# Side-chain changes in a minibinder against a MarR family regulator

The target is a MarR family transcriptional regulator from Alphaproteobacteria.

Target sequence: MTEPKPQTIATWIALANANRVVLEGIEDALKAAGLPRLDWYDALLEIEKAGAAGIRPFDLKERLLLPQYGMSRLLDRMAKAGLVDRQGVENDGRGQIVSLTPEGRSVRRAMWPVYAERLTRSVEGSISQEEASDLARLLNKLAHPES

Starting binder sequence: PSPAEREVERLVGEFREALARKDYAEALRILRRIIRILFRDIDPIEAFFVIERLKHLLRREADRDDPDDDLVDELFEELNARESEILRRIFGED

A model of the two together, with the target as the first chain:
């Protein structure tokens, strides 16, 4: 039986809201530029990092910054858009290697300046570099309770 | 607990059962009923925690089965949208 203190509740809700606001700002900027959503960026970047050999969807899912629960459907949409290639035995859940097309690399590269500009405005426009460093430290403590 | 809080808890149970049966159309219908009560009768902070519970239940179903169903995407989208709306209310943005 747990009864969180008011400041514990306040911390959790503030964390949720700050995350919402920053992500919405980036998504709005991407949409205004006619570019894909942020979850596509996250996937494209990790596929790019895997190189020409490609990556299995299971391994890709573990690398993502943002949780993805519809990986197969996300990859299908990206393949239909011409941004990724899928190779191997489809529809058996283990038979696929995903790699980036030239178009996918181009789109990923176009997205970063838009993403970076809005992220910079959101964080650096709101808090100092010292405050950002302290905030990251505190958030890492929450993410790694044993650290 | 208030009558609204008890009804929400009952519907959360039905939502869990619908997910367990993979009846995502029913889960979505139940979700919308829960949302109506949360926005009408429940304190926004409490509503936020209910939405987080519903997201947790859905994540567990998605992780276990990796379901290939458009309705699962719609469930996540609805929950995320409603959470954003609740957070806006808590912080006075609307």
């Amino acid at each position: 039986m747990t009864e969180p203190k008011p400041q514990t509740i306040a911390t959790w809700i503030a964390l949720a809201n700050a995350n919402r606001v920053v992500l919405e700002g980036i998504e709005d900027a991407l949409k205004a530029a006619g570019l894909p959503r942020l979850d596509w960026y996250d996937a494209l970047l990790e596929i790019e990092k895997a190189g020409a050999a490609g990556i299995r969807p299971f391994d890709l899912k573990e690398r993502l910054l943002l949780p993805q629960y519809g990986m197969s459907r996300l990859l299908d949409r990206m393949a239909k858009a011409g941004l990724v290639d899928r190779q191997g035995v489809e529809n058996d859940g283990r038979g696929q290697i995903v790699s980036l097309t030239p178009e996918g690399r181009s789109v990923r590269r176009a997205m970063w300046p838009v993403y970076a500009e809005r992220l910079t405005r959101s964080v650096e426009g709101s808090i100092s570099q010292e405050e950002a460093s302290d905030l990251a430290r505190l958030l890492n403590k929450l993410a790694h309770p044993e650290s | 607990p208030s009558p609204a809080e008890r009804e929400v808890e009952r519907l959360v149970g039905e939502f869990r059962e619908a997910l367990a049966r993979k009846d995502y159309a029913e889960a979505l219908r139940i979700l919308r009923r829960i949302i109506r009560i949360l926005f009408r009768d429940i304190d926004p902070i409490e509503a936020f925690f209910v939405i987080e519970r519903l997201k947790h239940l859905l994540r567990r179903e998605a992780d276990r089965d990796d379901p290939d169903d458009d309705l699962v995407d719609e469930l996540f989208e609805e929950l995320n949208a409603r959470e954003s709306e609740i957070l806006r209310r808590i912080f006075g943005e609307d």

Nothing here was measured: all structures and effects on binding are a model's predictions.

## Step 1: F91L

F91L is predicted to weaken binding greatly. In the starting design, Phe91 on the binder's fourth helix rests against the target's Ile13 and Asn17. With leucine there, the binder can no longer be placed reliably on the target. The broad aromatic face may help seat this end of the helix, though without a trustworthy structure that is only an inference. The starting design remains the running best.

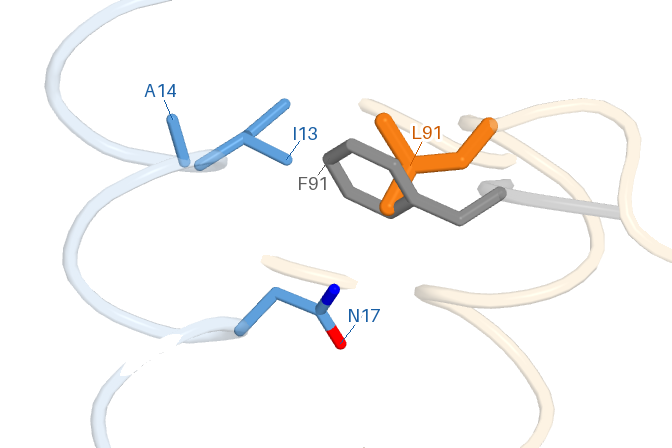
F91L beside the target's Ile13, Ala14 and Asn17, with the old side chain in gray, the new one in orange and target residues in blue. Only one of the repeated predictions is pictured each time, with dashes for its possible hydrogen bonds; only those that persist from model to model count as bonds in the text.

## Step 2: F49W

With F49W, the design is predicted to bind worse. Phe49, on the binder's third helix, lies against the target's Ile9 and Trp12, whereas tryptophan keeps only the Trp12 contact. Both side chains are aromatic, so the likely difficulty is fitting the larger indole into this hydrophobic patch. Phe49 stays.

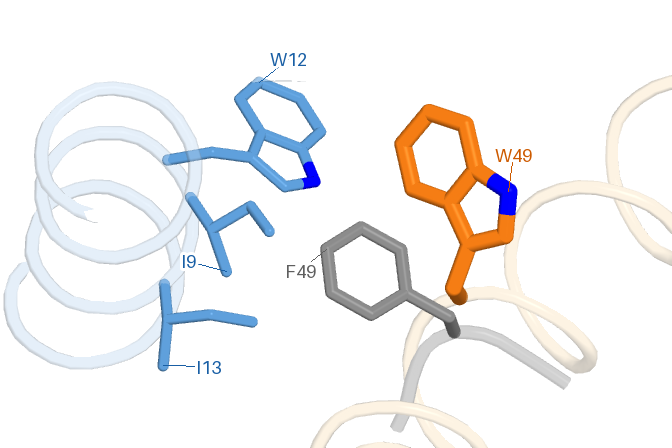
F49W with the target's Ile9, Trp12 and Ile13.

## Step 3: D63E

D63E leaves predicted binding about the same. Asp63, on the binder's third helix, forms a salt bridge with the target's Lys61. Glutamate carries the same charge on a longer arm but finds no lasting partner. Since losing the bridge costs so little, it probably contributes little, as is common for exposed ion pairs. The change is not kept.

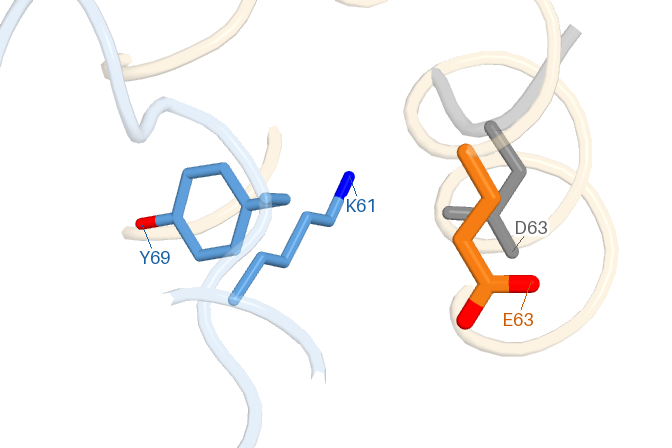
D63E with the target's Lys61 and Tyr69.

## Step 4: D68N

Predicted binding is essentially unchanged by D68N. Asp68, in the loop between the binder's third and fourth helices, only grazes the target's Arg73. The neutral asparagine hydrogen-bonds to that arginine, and the binder's Asp66 gains a hydrogen bond to the target's Ser72. These gains may merely offset the removal of a negative charge near an arginine. Asp68 is retained.

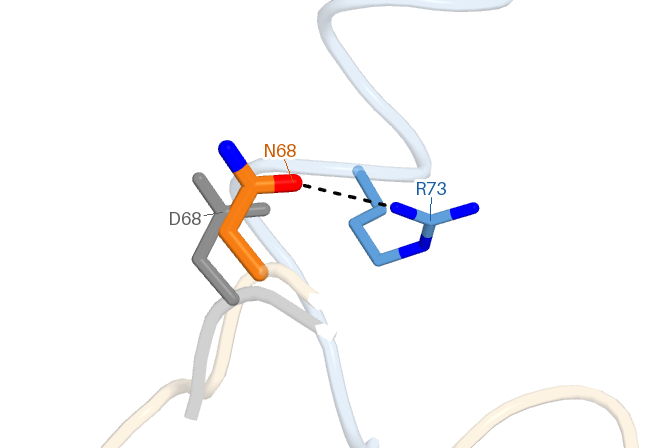
D68N next to the target's Arg73.

## Step 5: D73E/F91Y

Together, D73E/F91Y are predicted to strengthen binding. Both lie on the binder's fourth helix. Asp73 pairs with the target's Arg73, and the longer glutamate keeps that salt bridge while also reaching Arg77. Tyr91 preserves the ring's contacts with the target's Ile13 and Asn17, and its hydroxyl adds a hydrogen bond to the backbone of Ala14. Meanwhile the binder's Ser84 loses its hydrogen bond to the target's Glu24.

Each change extends a side chain without giving up its existing role, and this step cannot divide the credit between them. Both enter the running best.

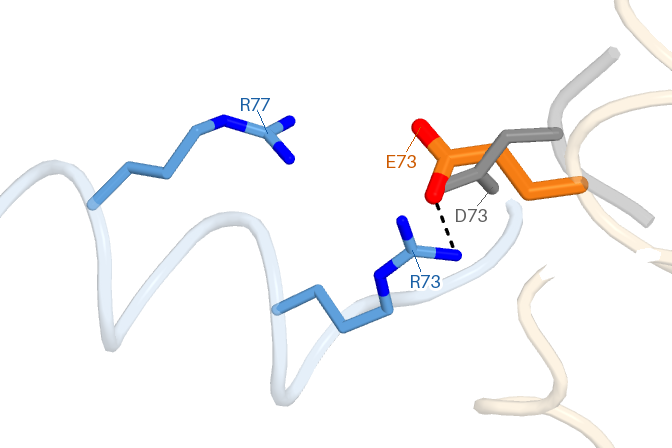
D73E with the target's Arg73 and Arg77.

## Step 6: F76L/Y91S

The pair F76L/Y91S is predicted to weaken binding. On the binder's fourth helix, Leu76 still meets the target's Tyr69, as Phe76 did. Ser91, however, only brushes Asn17, giving up the contact with Ile13 and the hydrogen bond to Ala14. The binder's Ile45 also comes away from Ile13. The visible losses cluster around position 91, but two rings are removed at once and either could matter. Neither change is kept.

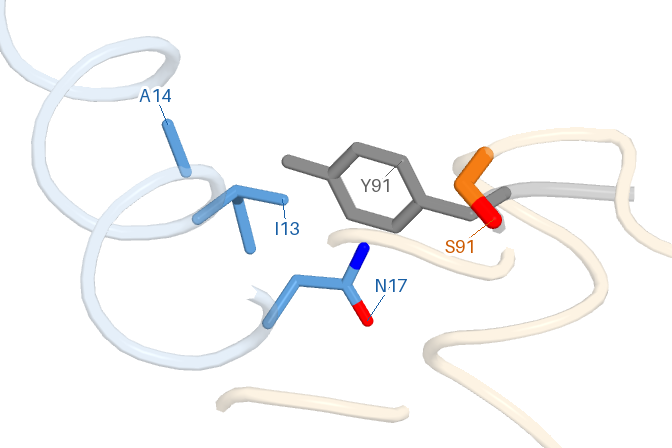
Y91S with the target's Ile13, Ala14 and Asn17.

## Step 7: D69N

D69N makes no appreciable difference to predicted binding. This residue sits in the binder's loop, and neither aspartate nor asparagine holds a persistent contact with the target. Its charge appears to matter little in this design, and the running best keeps Asp69.

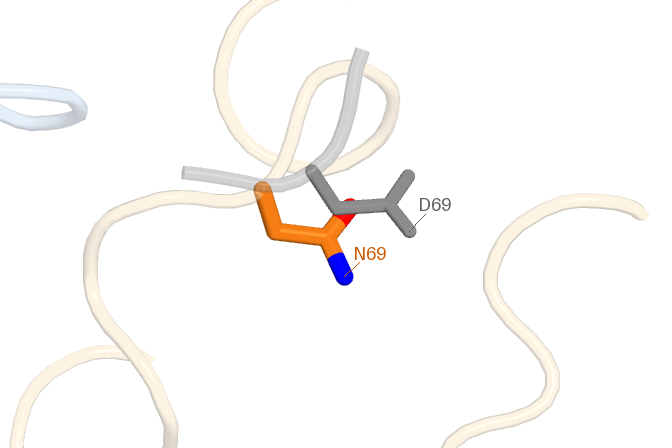
D69N, with no target residue near enough to be drawn.

## Step 8: L58F

The L58F variant is predicted to bind better. Leu58, on the binder's third helix, has no regular contact with the target, whereas phenylalanine reaches Tyr69 in a target loop. Covering part of that tyrosine with another aromatic ring is a plausible source of the gain.

The surroundings adjust too. The binder's Ala62 now touches Tyr69, Asp63 hydrogen-bonds to it in place of Arg59, and Asp66 leans on the target's Lys61. The binder's Glu73 loses its close packing with the target's Arg73 but keeps the salt bridge. Phe58 joins the running best.

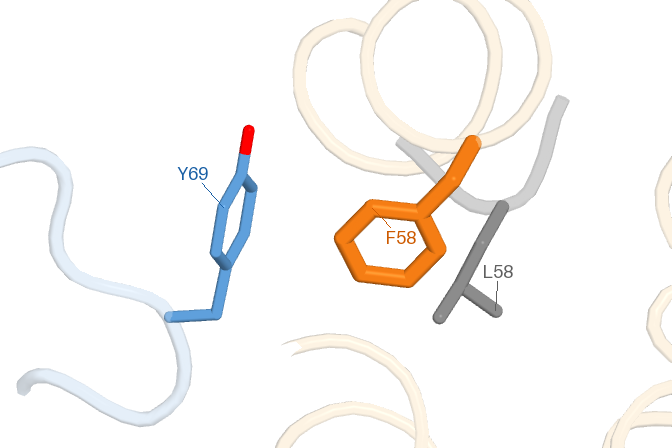
L58F beside the target's Tyr69.

## Step 9: I45E

With I45E, predicted binding stays roughly level. Ile45, on the binder's third helix, touches the target's Ile13, and glutamate does so too, presumably through its methylene groups. Elsewhere, the binder's Asp68 and Arg88 settle against the target's Arg73 and Arg20, respectively. Tolerance of a charge suggests that position 45 is at the rim of the hydrophobic patch, where a carboxylate can stay in water. Ile45 stays.

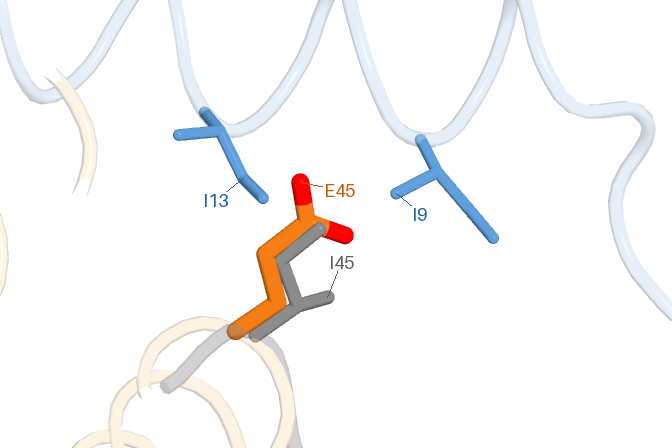
I45E with the target's Ile9 and Ile13.

## Step 10: V72G

V72G is predicted to strengthen binding. Val72, on the binder's fourth helix, sits against the target's Tyr69, which glycine hardly reaches. The binder's Ala62 and Asp63 also lose their contacts with that tyrosine. In exchange, the binder's Asp66 leaves Lys61 and hydrogen-bonds to the backbone of the target's Met71 and Ser72, as well as to the Ser72 side chain.

Glycine usually destabilizes a helix, but here removing the side chain may let the binder's loop settle closer to the target's. The benefit would then be indirect. Gly72 is carried into the running best.

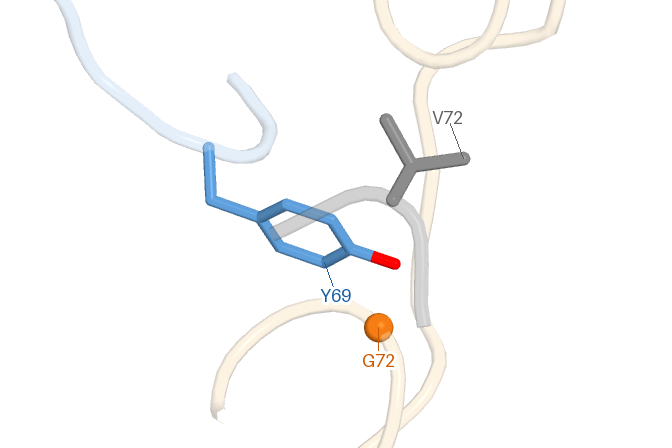
V72G beside the target's Tyr69.

## Step 11: L87M

L87M is predicted to bind worse than the running best. Leu87, on the binder's fourth helix, nestles against the target's Ala16, Asn17 and Arg20. Methionine keeps these neighbors and adds Ile13, so the contacts alone do not explain the result. Perhaps the compact, branched leucine fits more snugly, or the flexible methionine pays more to be held still. Leu87 is retained.

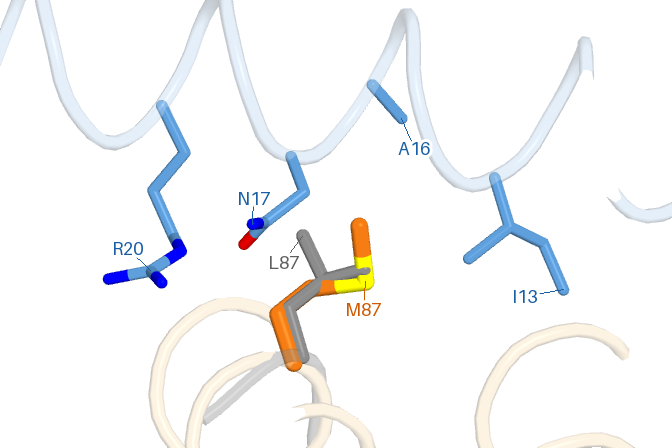
L87M with the target's Ile13, Ala16, Asn17 and Arg20.

## Step 12: P67W/L87W

P67W/L87W is predicted to weaken binding severely. In the running best, the binder's loop residue Pro67 lies against the target's Tyr69 and Gly70, while Leu87 sits against the target helix bearing Ala16, Asn17 and Arg20. With both tryptophans, no dependable arrangement of the complex emerges. An indole could crowd either site, and replacing proline could also loosen the loop, so the loss cannot be assigned to one change. Both are dropped.

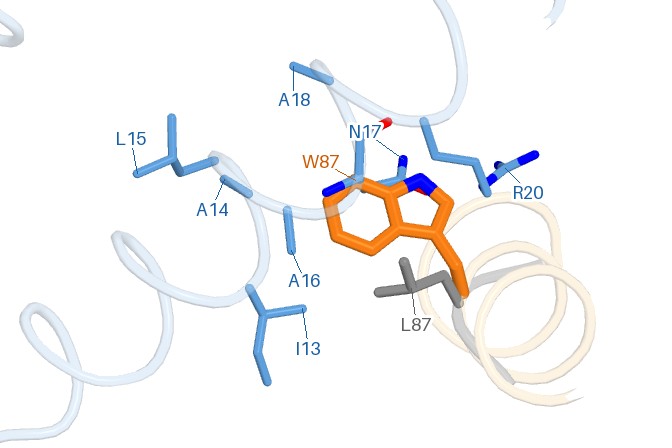
L87W, with the variant laid onto the earlier design's pose, near the target's Ile13, Ala16, Asn17, Arg20 and their neighbors.

## Step 13: F76L

On its own, F76L is predicted to bind much worse. The binder's Phe76 now spans Pro67, Gln68 and Tyr69 of the target's loop, while leucine makes only a glancing contact with Tyr69. The binder's Asp66 also loses its hydrogen bonds to Met71 and Ser72.

The ring seems to provide a platform that holds the target's loop in register with the binder. This change may have contributed to the loss in step 6 as well, although the background differed. Phe76 stays.

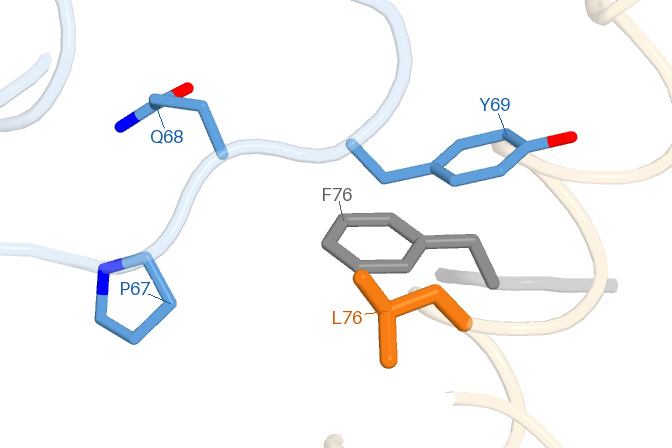
F76L with the target's Pro67, Gln68 and Tyr69.

## Step 14: F49I

F49I has little effect on predicted binding. Isoleucine gives up the contacts that Phe49 makes with the target's Ile9 and Trp12, and the binder's Phe76 slips off the target's Pro67. Those contacts therefore look dispensable. This supports reading step 2 as a problem of bulk, since the Ile9 contact is lost here too without a clear penalty. The running best is unchanged.

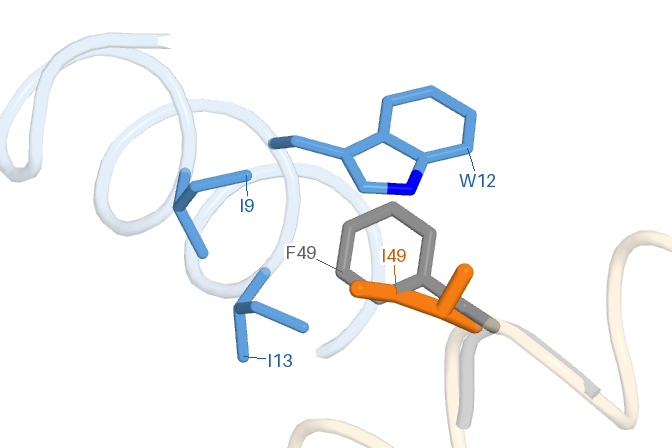
F49I with the target's Ile9, Trp12 and Ile13.

## Step 15: D66H/P67R

The loop changes D66H/P67R are predicted to weaken binding. His66 retains none of the aspartate's hydrogen bonds to the target's Met71 and Ser72. Arg67 only skims Tyr69, where proline lay against both Tyr69 and Gly70. The binder's Asp68 loses a salt bridge to the target's Arg73, and its Asp69 loses a backbone hydrogen bond to Tyr69, although Ala62 regains contact with that tyrosine.

The pair removes both a carboxylate and a backbone restraint, and makes the loop more positive near a target arginine. Any of these could contribute, and neither change is kept.

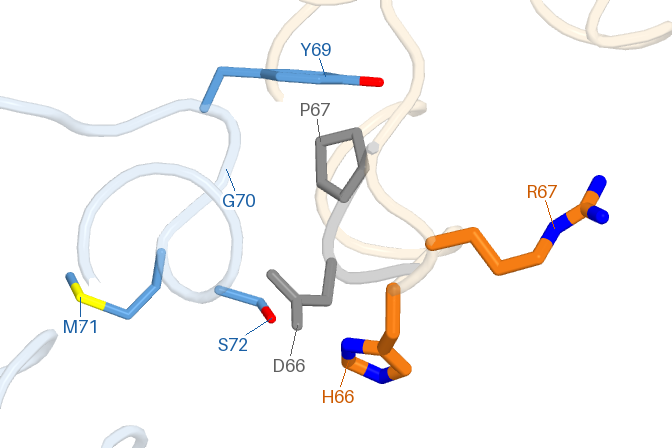
D66H/P67R with the target's Tyr69, Gly70, Met71 and Ser72.

## Step 16: E73D

Restoring the original aspartate with E73D is predicted to weaken binding sharply. The binder's Glu73 lies along the target's Tyr69 and bridges Arg73 and Arg77, whereas aspartate keeps only the Arg73 bridge. The binder's Asp66 also loses its hydrogen bonds to Ser72, and its Pro67 leaves the target's Gly70, while Ala62 returns to Tyr69.

The charge is the same, so reach is the likely difference. This isolates one change from step 5 and shows that Glu73 matters in the present background, leaving Tyr91's share unresolved. Glu73 stays.

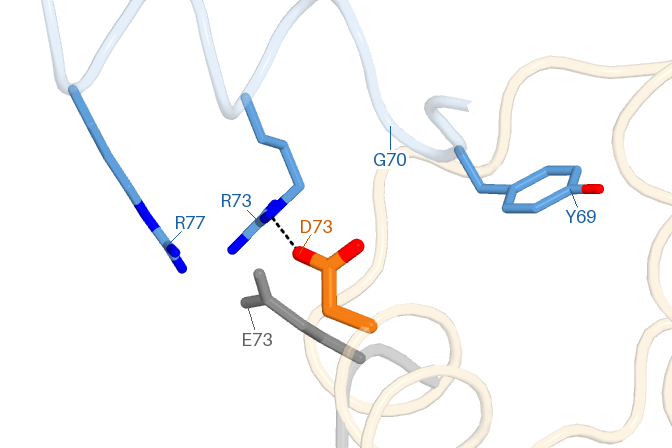
E73D with the target's Tyr69, Gly70, Arg73 and Arg77.

## The final design

The best design overall is the one from step 10. It carries L58F/V72G/D73E/F91Y and is predicted to bind far better than the start, with a confidently modelled interface.

Final binder sequence: PSPAEREVERLVGEFREALARKDYAEALRILRRIIRILFRDIDPIEAFFVIERLKHLFRREADRDDPDDDLGEELFEELNARESEILRRIYGED

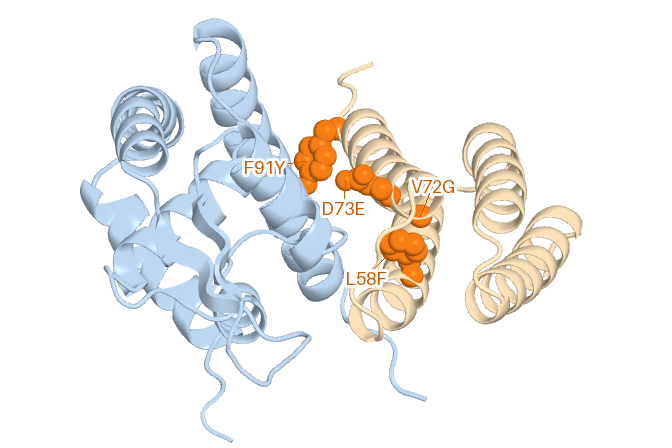
The final complex, with the target in pale blue, the binder in pale orange and side chains that differ from the start as orange spheres.

## What the predictions favor

Around the target's Tyr69 loop, the predictions favor phenylalanine at binder positions 58 and 76, with glycine at 72 apparently making room. Binder position 73 needs glutamate, long enough to engage both of the target's Arg73 and Arg77. The binder's Asp66 and Pro67 are best kept as a pair, offering hydrogen bonds to the target's Met71 and Ser72 and a close fit to Tyr69 and Gly70.

Along the target helix running from Ile13 to Arg20, they favor leucine at binder position 87 and an aromatic ring at 91. Tyrosine there is not shown to beat phenylalanine, and its hydrogen bond to Ala14 does not persist in the final model. The binder's Phe48 and Ile90 also cover this helix, and its Arg88 and Glu93 pair with the target's Glu24 and Arg20, but these positions were never varied.

Binder positions 45, 63, 68 and 69 each tolerate the substitution tried, and 49 accepts isoleucine. The predictions argue against tryptophan at 49, methionine at 87, tryptophans together at 67 and 87, leucine in place of the rings at 76 or 91, and a shorter acid at 73.